# Side-chain replacements in a minibinder against a GCN5 family acetyltransferase

A proline, the first of two in succession, marked the modelled binding site in a loop of the target, a bacterial GCN5 family acetyltransferase. The starting binder had 81 residues and four helices. All structures and binding outcomes described here came from computation, not measurement.

Target: MSPELPTRLAPLDPGQPDAEALIARSEALMTALYPSESNHFEPADGLRPPNGEFWGLWLGEQLVGCGGVKCHAPAGEPAYGEIKRLFVLDSARGRGVAKQLMAQLEAGLRERGVMLARLETGIHQPEALGLYRRLGYVERPPFGDYALDPLSVFLEKAL

Starting binder: MIEEIFRSLTPDEQRLMLLRLELYRAWKESGDSAEVRALEAEVQELAGKVYPAFEEAAENGDLTGSFEYALRRLQGRVAAR

Folding the sequences together gives this model.
Amino acid sequence: MSPELPTRLAPLDPGQPDAEALIARSEALMTALYPSESNHFEPADGLRPPNGEFWGLWLGEQLVGCGGVKCHAPAGEPAYGEIKRLFVLDSARGRGVAKQLMAQLEAGLRERGVMLARLETGIHQPEALGLYRRLGYVERPPFGDYALDPLSVFLEKAL
Amino acid sequence: MIEEIFRSLTPDEQRLMLLRLELYRAWKESGDSAEVRALEAEVQELAGKVYPAFEEAAENGDLTGSFEYALRRLQGRVAAR
């Protein structure tokens, strides 16, 4: 894929039609890969200001990727940002879209003074796991209210 | 179903899944502990061996380009396409 189309990385409301279409495609793929009890689909409000962010990446006029973060401030524990809804269309493969989205989400957490990022993903996401490991994430036990699930992988990174 | 997913995994992926379960149970029972830290280290080491074949796709930043690949991999282990 040639990088001839201009790229744009910008805030995205998770409720707008193109975002909803991208999210729906992601949910369909996750539903095909995992039983329903193993999927943890974040509601749109969790990824909106003030405690969340949601970002899109466009190639030309087409939204091709998205990702969000939800901030958590549990009592007696360090605050952290949970990265959610990271998804890139196959048509945008090879363009660094996911890496750019992750860099933006991490930068947003740093700007908020939230110096810990966490995420949950599934065992059938080996390319995602490879990306996270290359970005400096390490595997850890479940965080927050996540139940014990053998299909889930939990990761974190000090920012 | 978990059983079908488990059978679709390579032997090394199966070993990693079971090791993660040990980690998660130890964490639930005792939180941060020497046992949990030892299991985290084992998981990290095995994961580095299990996933090196996928780092090329990760270097291209194509996280969800793999969603349809992951689906075909799961189906391909059953359907042989």

Each candidate carried one or more replacements in the binder and was compared with the template, the best design up to that point.

## The proline loop

Applied to the starting binder, Leu23Gln was predicted to be highly detrimental to binding. Leu23, in helix 2, had rested against target Pro141, and the candidate yielded no reliable pose. A polar amide was probably a poor partner for the nonpolar proline ring.

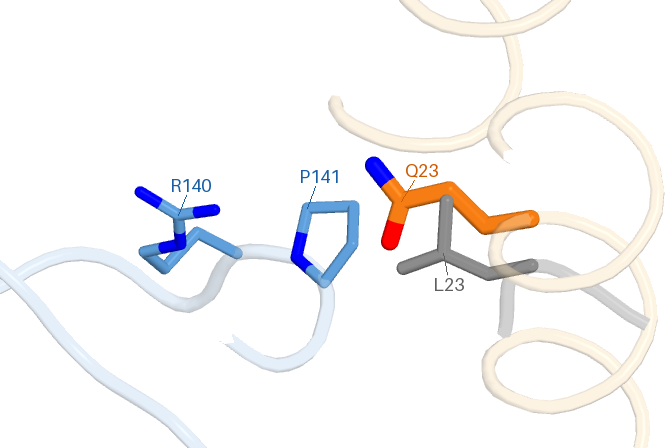
Leu23Gln beside target Arg140 and Pro141, with the old side chain in gray, the new one in orange and target residues in blue. Each close-up shows one of several predicted models, with close polar atoms joined by dashes; the description keeps to bonds found in a majority of the models.

Once Tyr24Arg/Val43Lys/Ala70Val/Leu71Met was in the sequence, predicted affinity was far lower, and the complex could not be placed with confidence. Tyr24 had lain against target Pro141, Pro142, Leu148 and Phe154 and hydrogen-bonded to the Ser152 backbone. Val43 had contacted target Glu139, and positions 70 and 71 target Leu33. Putting a charge in the tyrosine's largely nonpolar site was a plausible cause, although no replacement was tested alone.

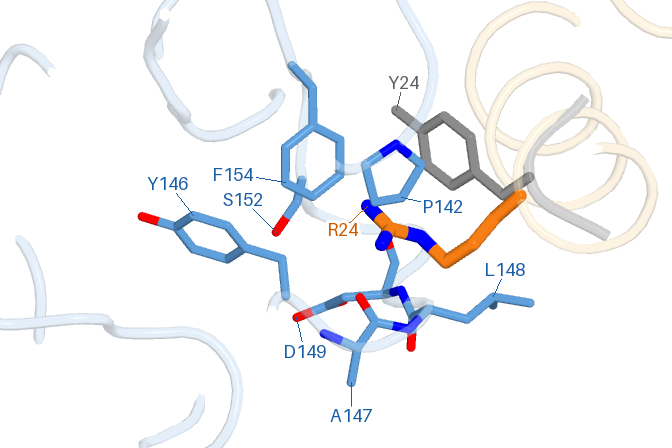
Tyr24Arg, laid onto the earlier pose, among target Pro142, Leu148, Ser152 and Phe154.

## Contacts of helices 3 and 4

When Ala58Leu was introduced, the modelled complex was tighter. This helix 3 position moved its contact from target Gly130 and Leu131 to Glu127, while binder Asp62 lost its salt bridge to target Arg93. The larger side chain may have covered the target helix better, though the contacts did not clearly explain the gain. This candidate became the template.

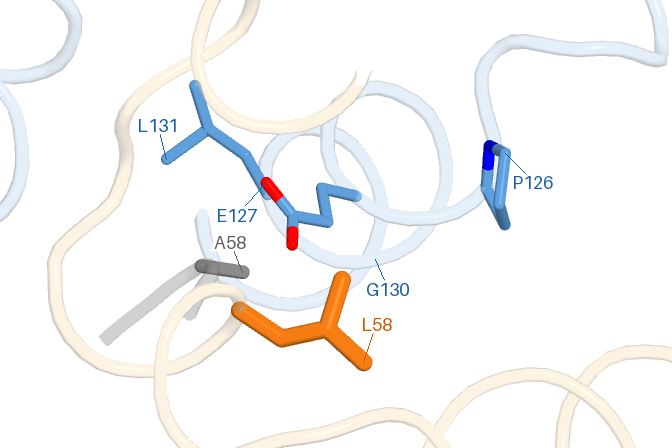
Ala58Leu near target Pro126, Glu127, Gly130 and Leu131.

The Val36Leu/Leu58His/Gly65His/Phe67Ser variant was expected to bind much worse. Phe67, in helix 4, had nestled among target Leu29, Met30, Leu33, Phe87 and Gln125; serine retained only Leu29 and a hydrogen bond to Gln125. Binder Leu36 reached target Pro141, His58 hydrogen-bonded to target Arg93, and His65 met target Phe87 and Asp90. These additions may not have repaid the loss of a buried aromatic ring.

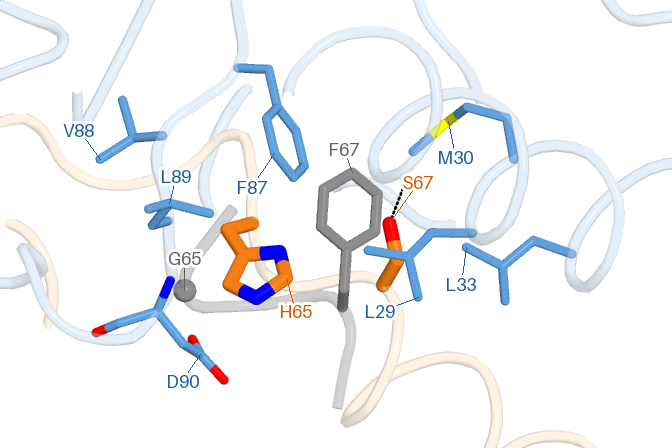
Phe67Ser and Gly65His with target Leu29, Met30, Leu33, Phe87 and Asp90.

## Around Pro150 and His124 of the target

Our calculations indicated that Leu21Gln disfavored complex formation. The helix 2 glutamine still touched target Pro150, but binder Ile2 lost that proline and Tyr24 lost target Leu148. A polar group apparently served this hydrophobic patch less well.

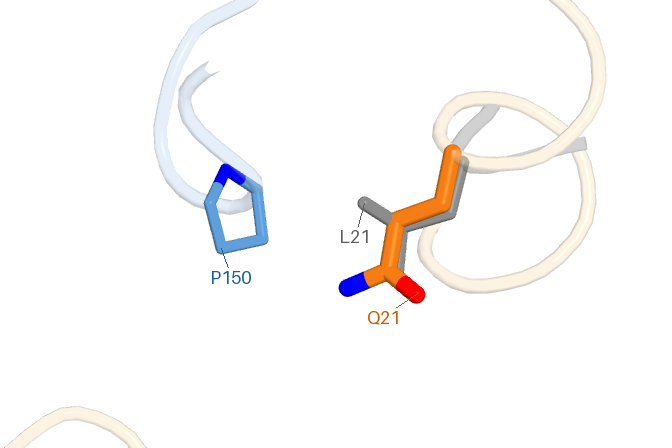
Leu21Gln against target Pro150.

Leu74Tyr pushed predicted binding downward. The helix 4 leucine had only grazed target Ala32 and His124, whereas tyrosine settled against His124, and binder Glu55 gained a salt bridge to target Arg133. These added contacts left the decline unexplained.

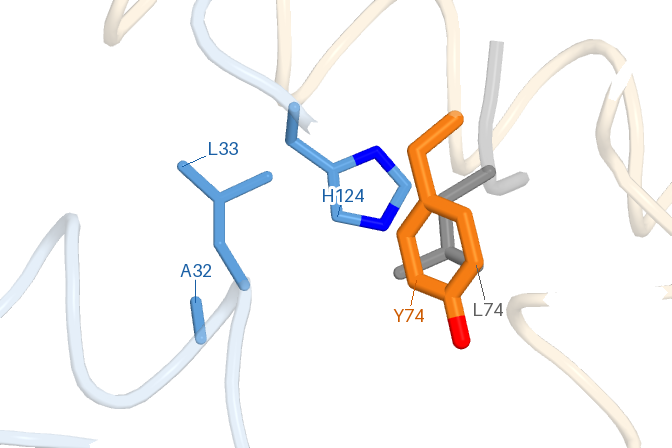
Leu74Tyr near target Ala32, Leu33 and His124.

Applied to the template, Ser66Asn was predicted to be detrimental to binding. In helix 4, a marginal contact with target Glu127 became a closer one, but no hydrogen bond appeared. The amide may have been partly buried without compensation.

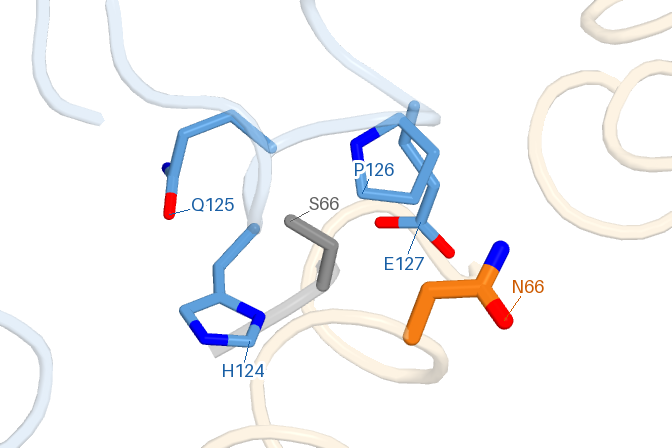
Ser66Asn beside target His124, Gln125, Pro126 and Glu127.

## The Pro126–Pro141 surface of the target

With Arg20Met/Ala47Val/Tyr51Asn/Asn60Asp in the sequence, computed affinity was much lower, and no dependable pose emerged. Arg20 had formed a salt bridge with target Glu139, and Tyr51 had covered target Pro126, Leu129 and Arg133. Ala47 had also met target Arg133, while Asn60 had scarcely reached the target. Losing the charge pair or the ring could have been responsible.

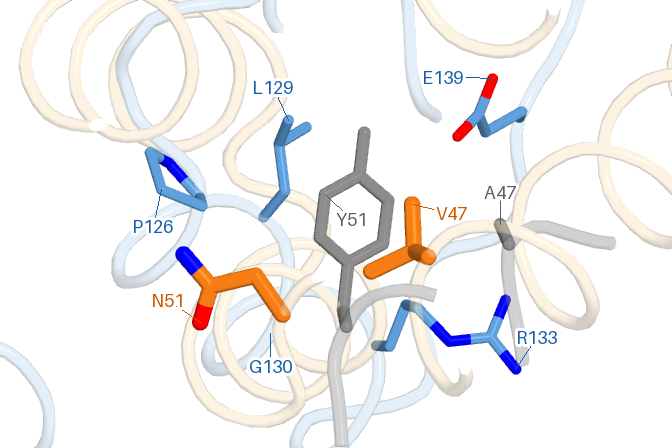
Tyr51Asn and Ala47Val, laid onto the earlier pose, with target Pro126, Leu129, Arg133 and Glu139.

When Leu23Trp/Gln44Asn/Gly48Ala/Phe54Tyr was introduced, the modelled complex was tighter, and the pose shifted. Trp23 spanned target Glu139, Arg140 and Pro141, where leucine had met only the proline. In helix 3, Tyr54 added target Leu129 to Pro126, Asn44 gave up the glutamine's contacts, and Ala48 remained peripheral. Binder Tyr51 also gained a hydrogen bond to target Glu139. Broader aromatic coverage may have helped, but no single replacement could be credited. All four were carried into the new template.

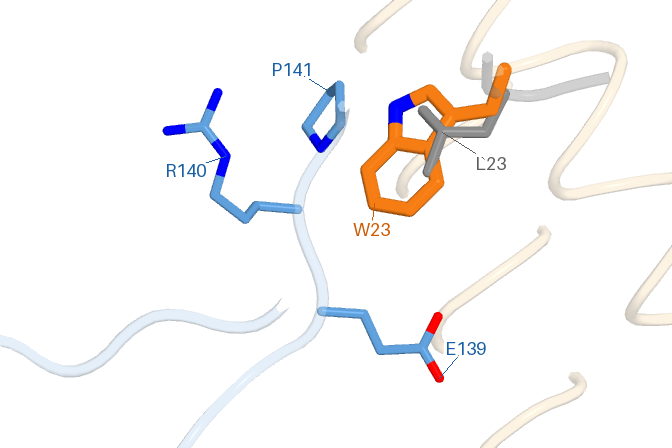
Leu23Trp along target Glu139, Arg140 and Pro141.

The Tyr54Phe/Thr64Ser/Ser66Ala/Val78Ile variant was expected to bind far worse. Phe54 exchanged target Leu129 for Glu127, and Ser64 lost the threonine's hydrogen bond and packing with target Arg93. Ala66 and Ile78 made no lasting contact. Binder Trp27 and Lys28 also lost their hydrogen bonds to the target backbone, so the decline could not be assigned to the reversal at position 54.

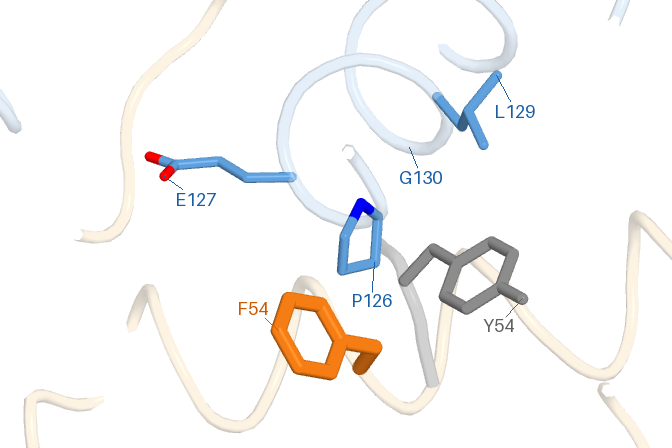
Tyr54Phe with target Pro126, Glu127, Leu129 and Gly130.

## Helix 4 and the binder's C-terminus

Our calculations indicated that Ala70Tyr was roughly neutral toward complex formation. In a shifted pose, the ring kept target Leu33 and traded His124 for Gln125 and Pro126. The position seemed to tolerate bulk without benefiting, and alanine was retained.

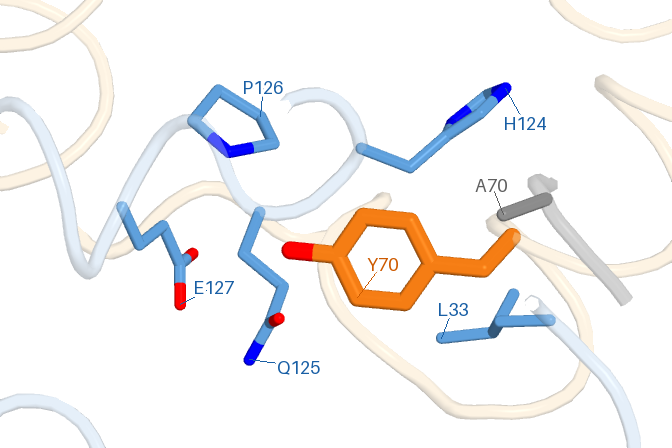
Ala70Tyr near target Leu33, His124, Gln125 and Pro126.

Leu21Gln/Arg25Met/Leu74Ile/Arg81Thr drove predicted binding sharply downward. The terminal Arg81 had contacted target Met30 and Tyr34, hydrogen-bonded to the Ser38 backbone and paired with Glu120; threonine did none of this. The pose moved, Gln21 and Met25 largely withdrew from target Leu148, and Ile74 met target His124. Leu21Gln had already been unfavorable alone, so the arginine's share remained uncertain.

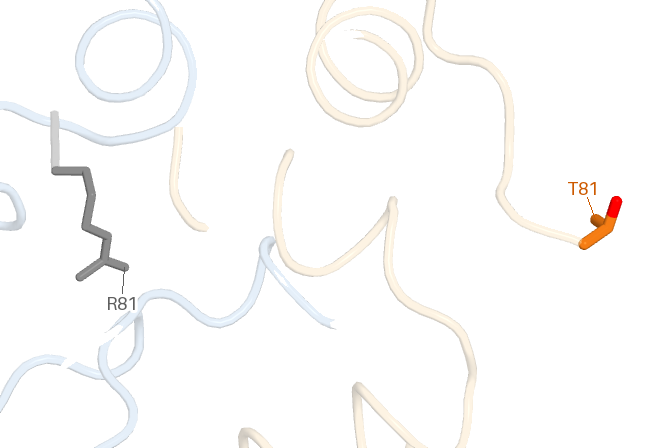
Arg81Thr, with the old binder laid onto the new pose and no target residue close enough to be drawn.

Applied to the current template, Leu74Tyr was predicted to be strongly detrimental. The ring again met target His124, but this time the pose shifted, separating binder Tyr51 from target Glu139 and binder Tyr54 from target Leu129. The local contact may have come at the expense of helix 3.

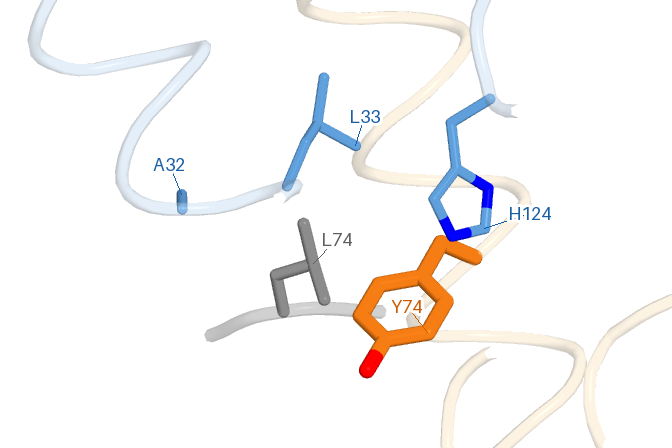
Leu74Tyr near target Ala32, Leu33 and His124, with the old binder laid onto the new pose.

Once Ala79Leu was in the sequence, computed affinity was lower. The alanine, in the terminal loop, had no stable partner, whereas leucine lodged against target Leu86, Ala98 and Ala128 and formed backbone hydrogen bonds. However, binder Phe67 lost target Gln125 and Tyr51 lost its packing on target Glu139. Engaging the tail may have disturbed the established interface.

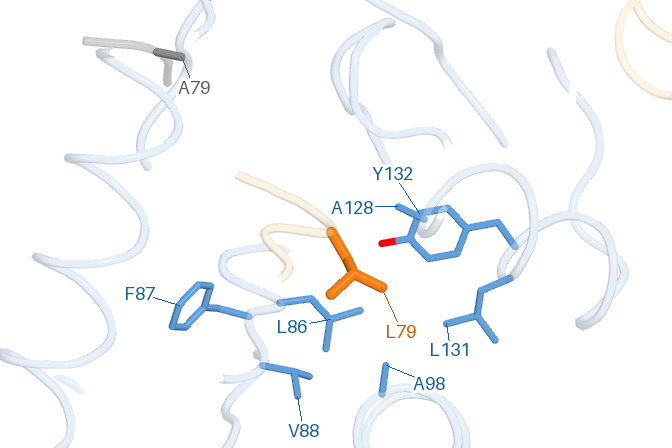
Ala79Leu among target Leu86, Ala98, Ala128 and Tyr132, with the old binder laid onto the new pose.

## Arg134 of the target and the flanks of the site

When Glu55Ser/Leu58Asp/Leu71Ile/Arg77Tyr was introduced, the modelled complex was much weaker and changed pose. Ser55 could not keep the glutamate's salt bridge to target Arg134, and Asp58 lost the leucine's contact with target Leu131. Ile71 and Tyr77 made little or no contact. The combined electrostatic and hydrophobic losses in helix 3 offered a likely explanation.

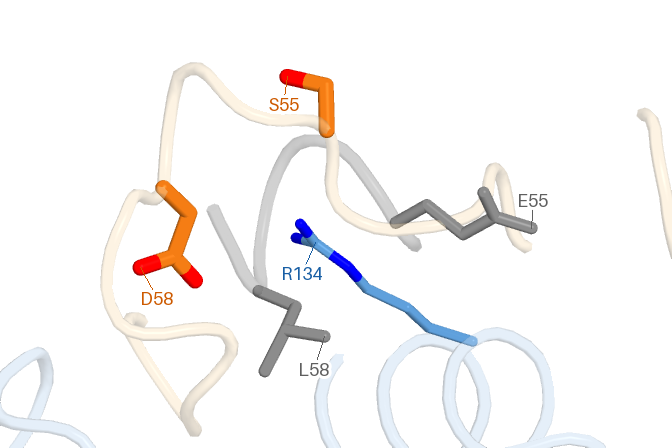
Leu58Asp and Glu55Ser near target Arg134, with the old binder laid onto the new pose.

The Ile2Leu variant was expected to bind far worse. This helix 1 residue kept target Leu151 and added Pro150, but the pose shifted and binder Glu55 lost its salt bridge to target Arg134. The local contacts did not account for so large an effect from an isomeric side chain.

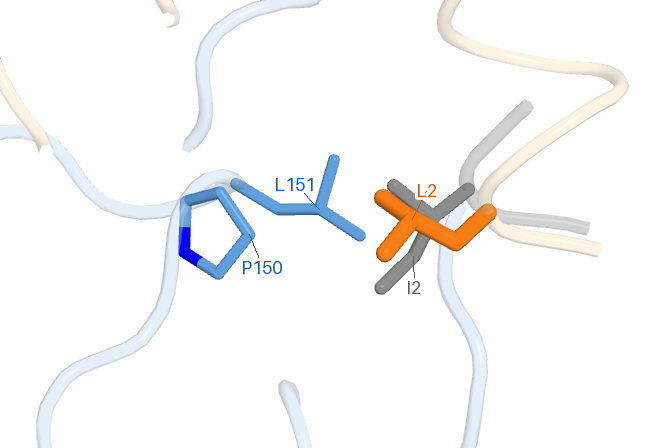
Ile2Leu against target Pro150 and Leu151.

Our calculations indicated that Glu59Trp strongly disfavored complex formation. The helix 3 glutamate had paired with target Arg134, whereas tryptophan lay among target Arg93, Ala98, Glu127 and Leu131. The binder moved, and its Trp27 and Lys28 lost hydrogen bonds to the backbone of target Pro142 and Tyr146. The new packing apparently did not offset these losses.

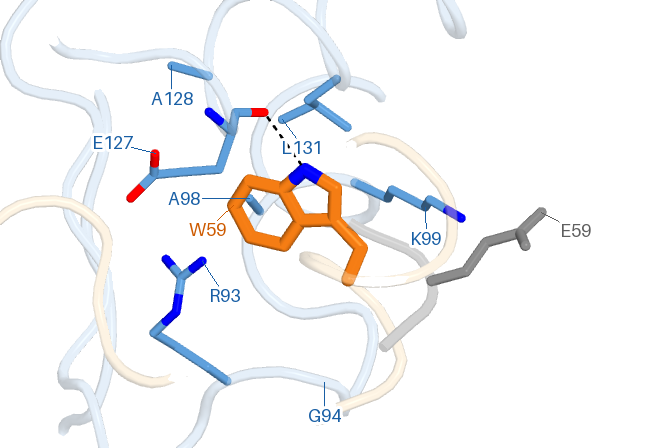
Glu59Trp among target Arg93, Ala98, Glu127 and Leu131, with the old binder laid onto the new pose.

## The interface as a whole

The best design carried Leu23Trp/Gln44Asn/Gly48Ala/Phe54Tyr/Ala58Leu. It was predicted to bind far better than the starting binder, with a confidently modelled interface.

Final binder: MIEEIFRSLTPDEQRLMLLRLEWYRAWKESGDSAEVRALEAEVNELAAKVYPAYEEALENGDLTGSFEYALRRLQGRVAAR

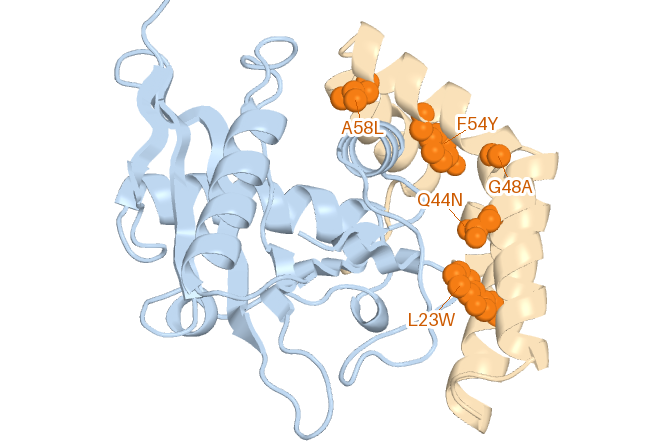
The final complex, with the target in pale blue, the binder in pale orange and side chains that differ from the start as orange spheres.

The predictions favored aromatic residues at binder positions 23, 24 and 27, around target Pro141 and Pro142, and at 51, 54 and 67, against the target helices. They also favored leucine at 21, by target Pro150, leucine at 58, by target Leu131, and isoleucine at 2, by target Leu151. The preferred design paired binder Arg20 with target Glu139, binder Glu55 and Glu59 with target Arg134, and binder Arg81 with target Glu120. Many of these assignments rested on modelled contacts and grouped replacements.

The calculations argued against glutamine at binder positions 21 and 23, asparagine at 66, and added bulk at 59, 74 and 79. New local contacts often accompanied weaker predicted binding, so the models favored preserving the existing packing and charge pairs over adding contacts that disturbed them.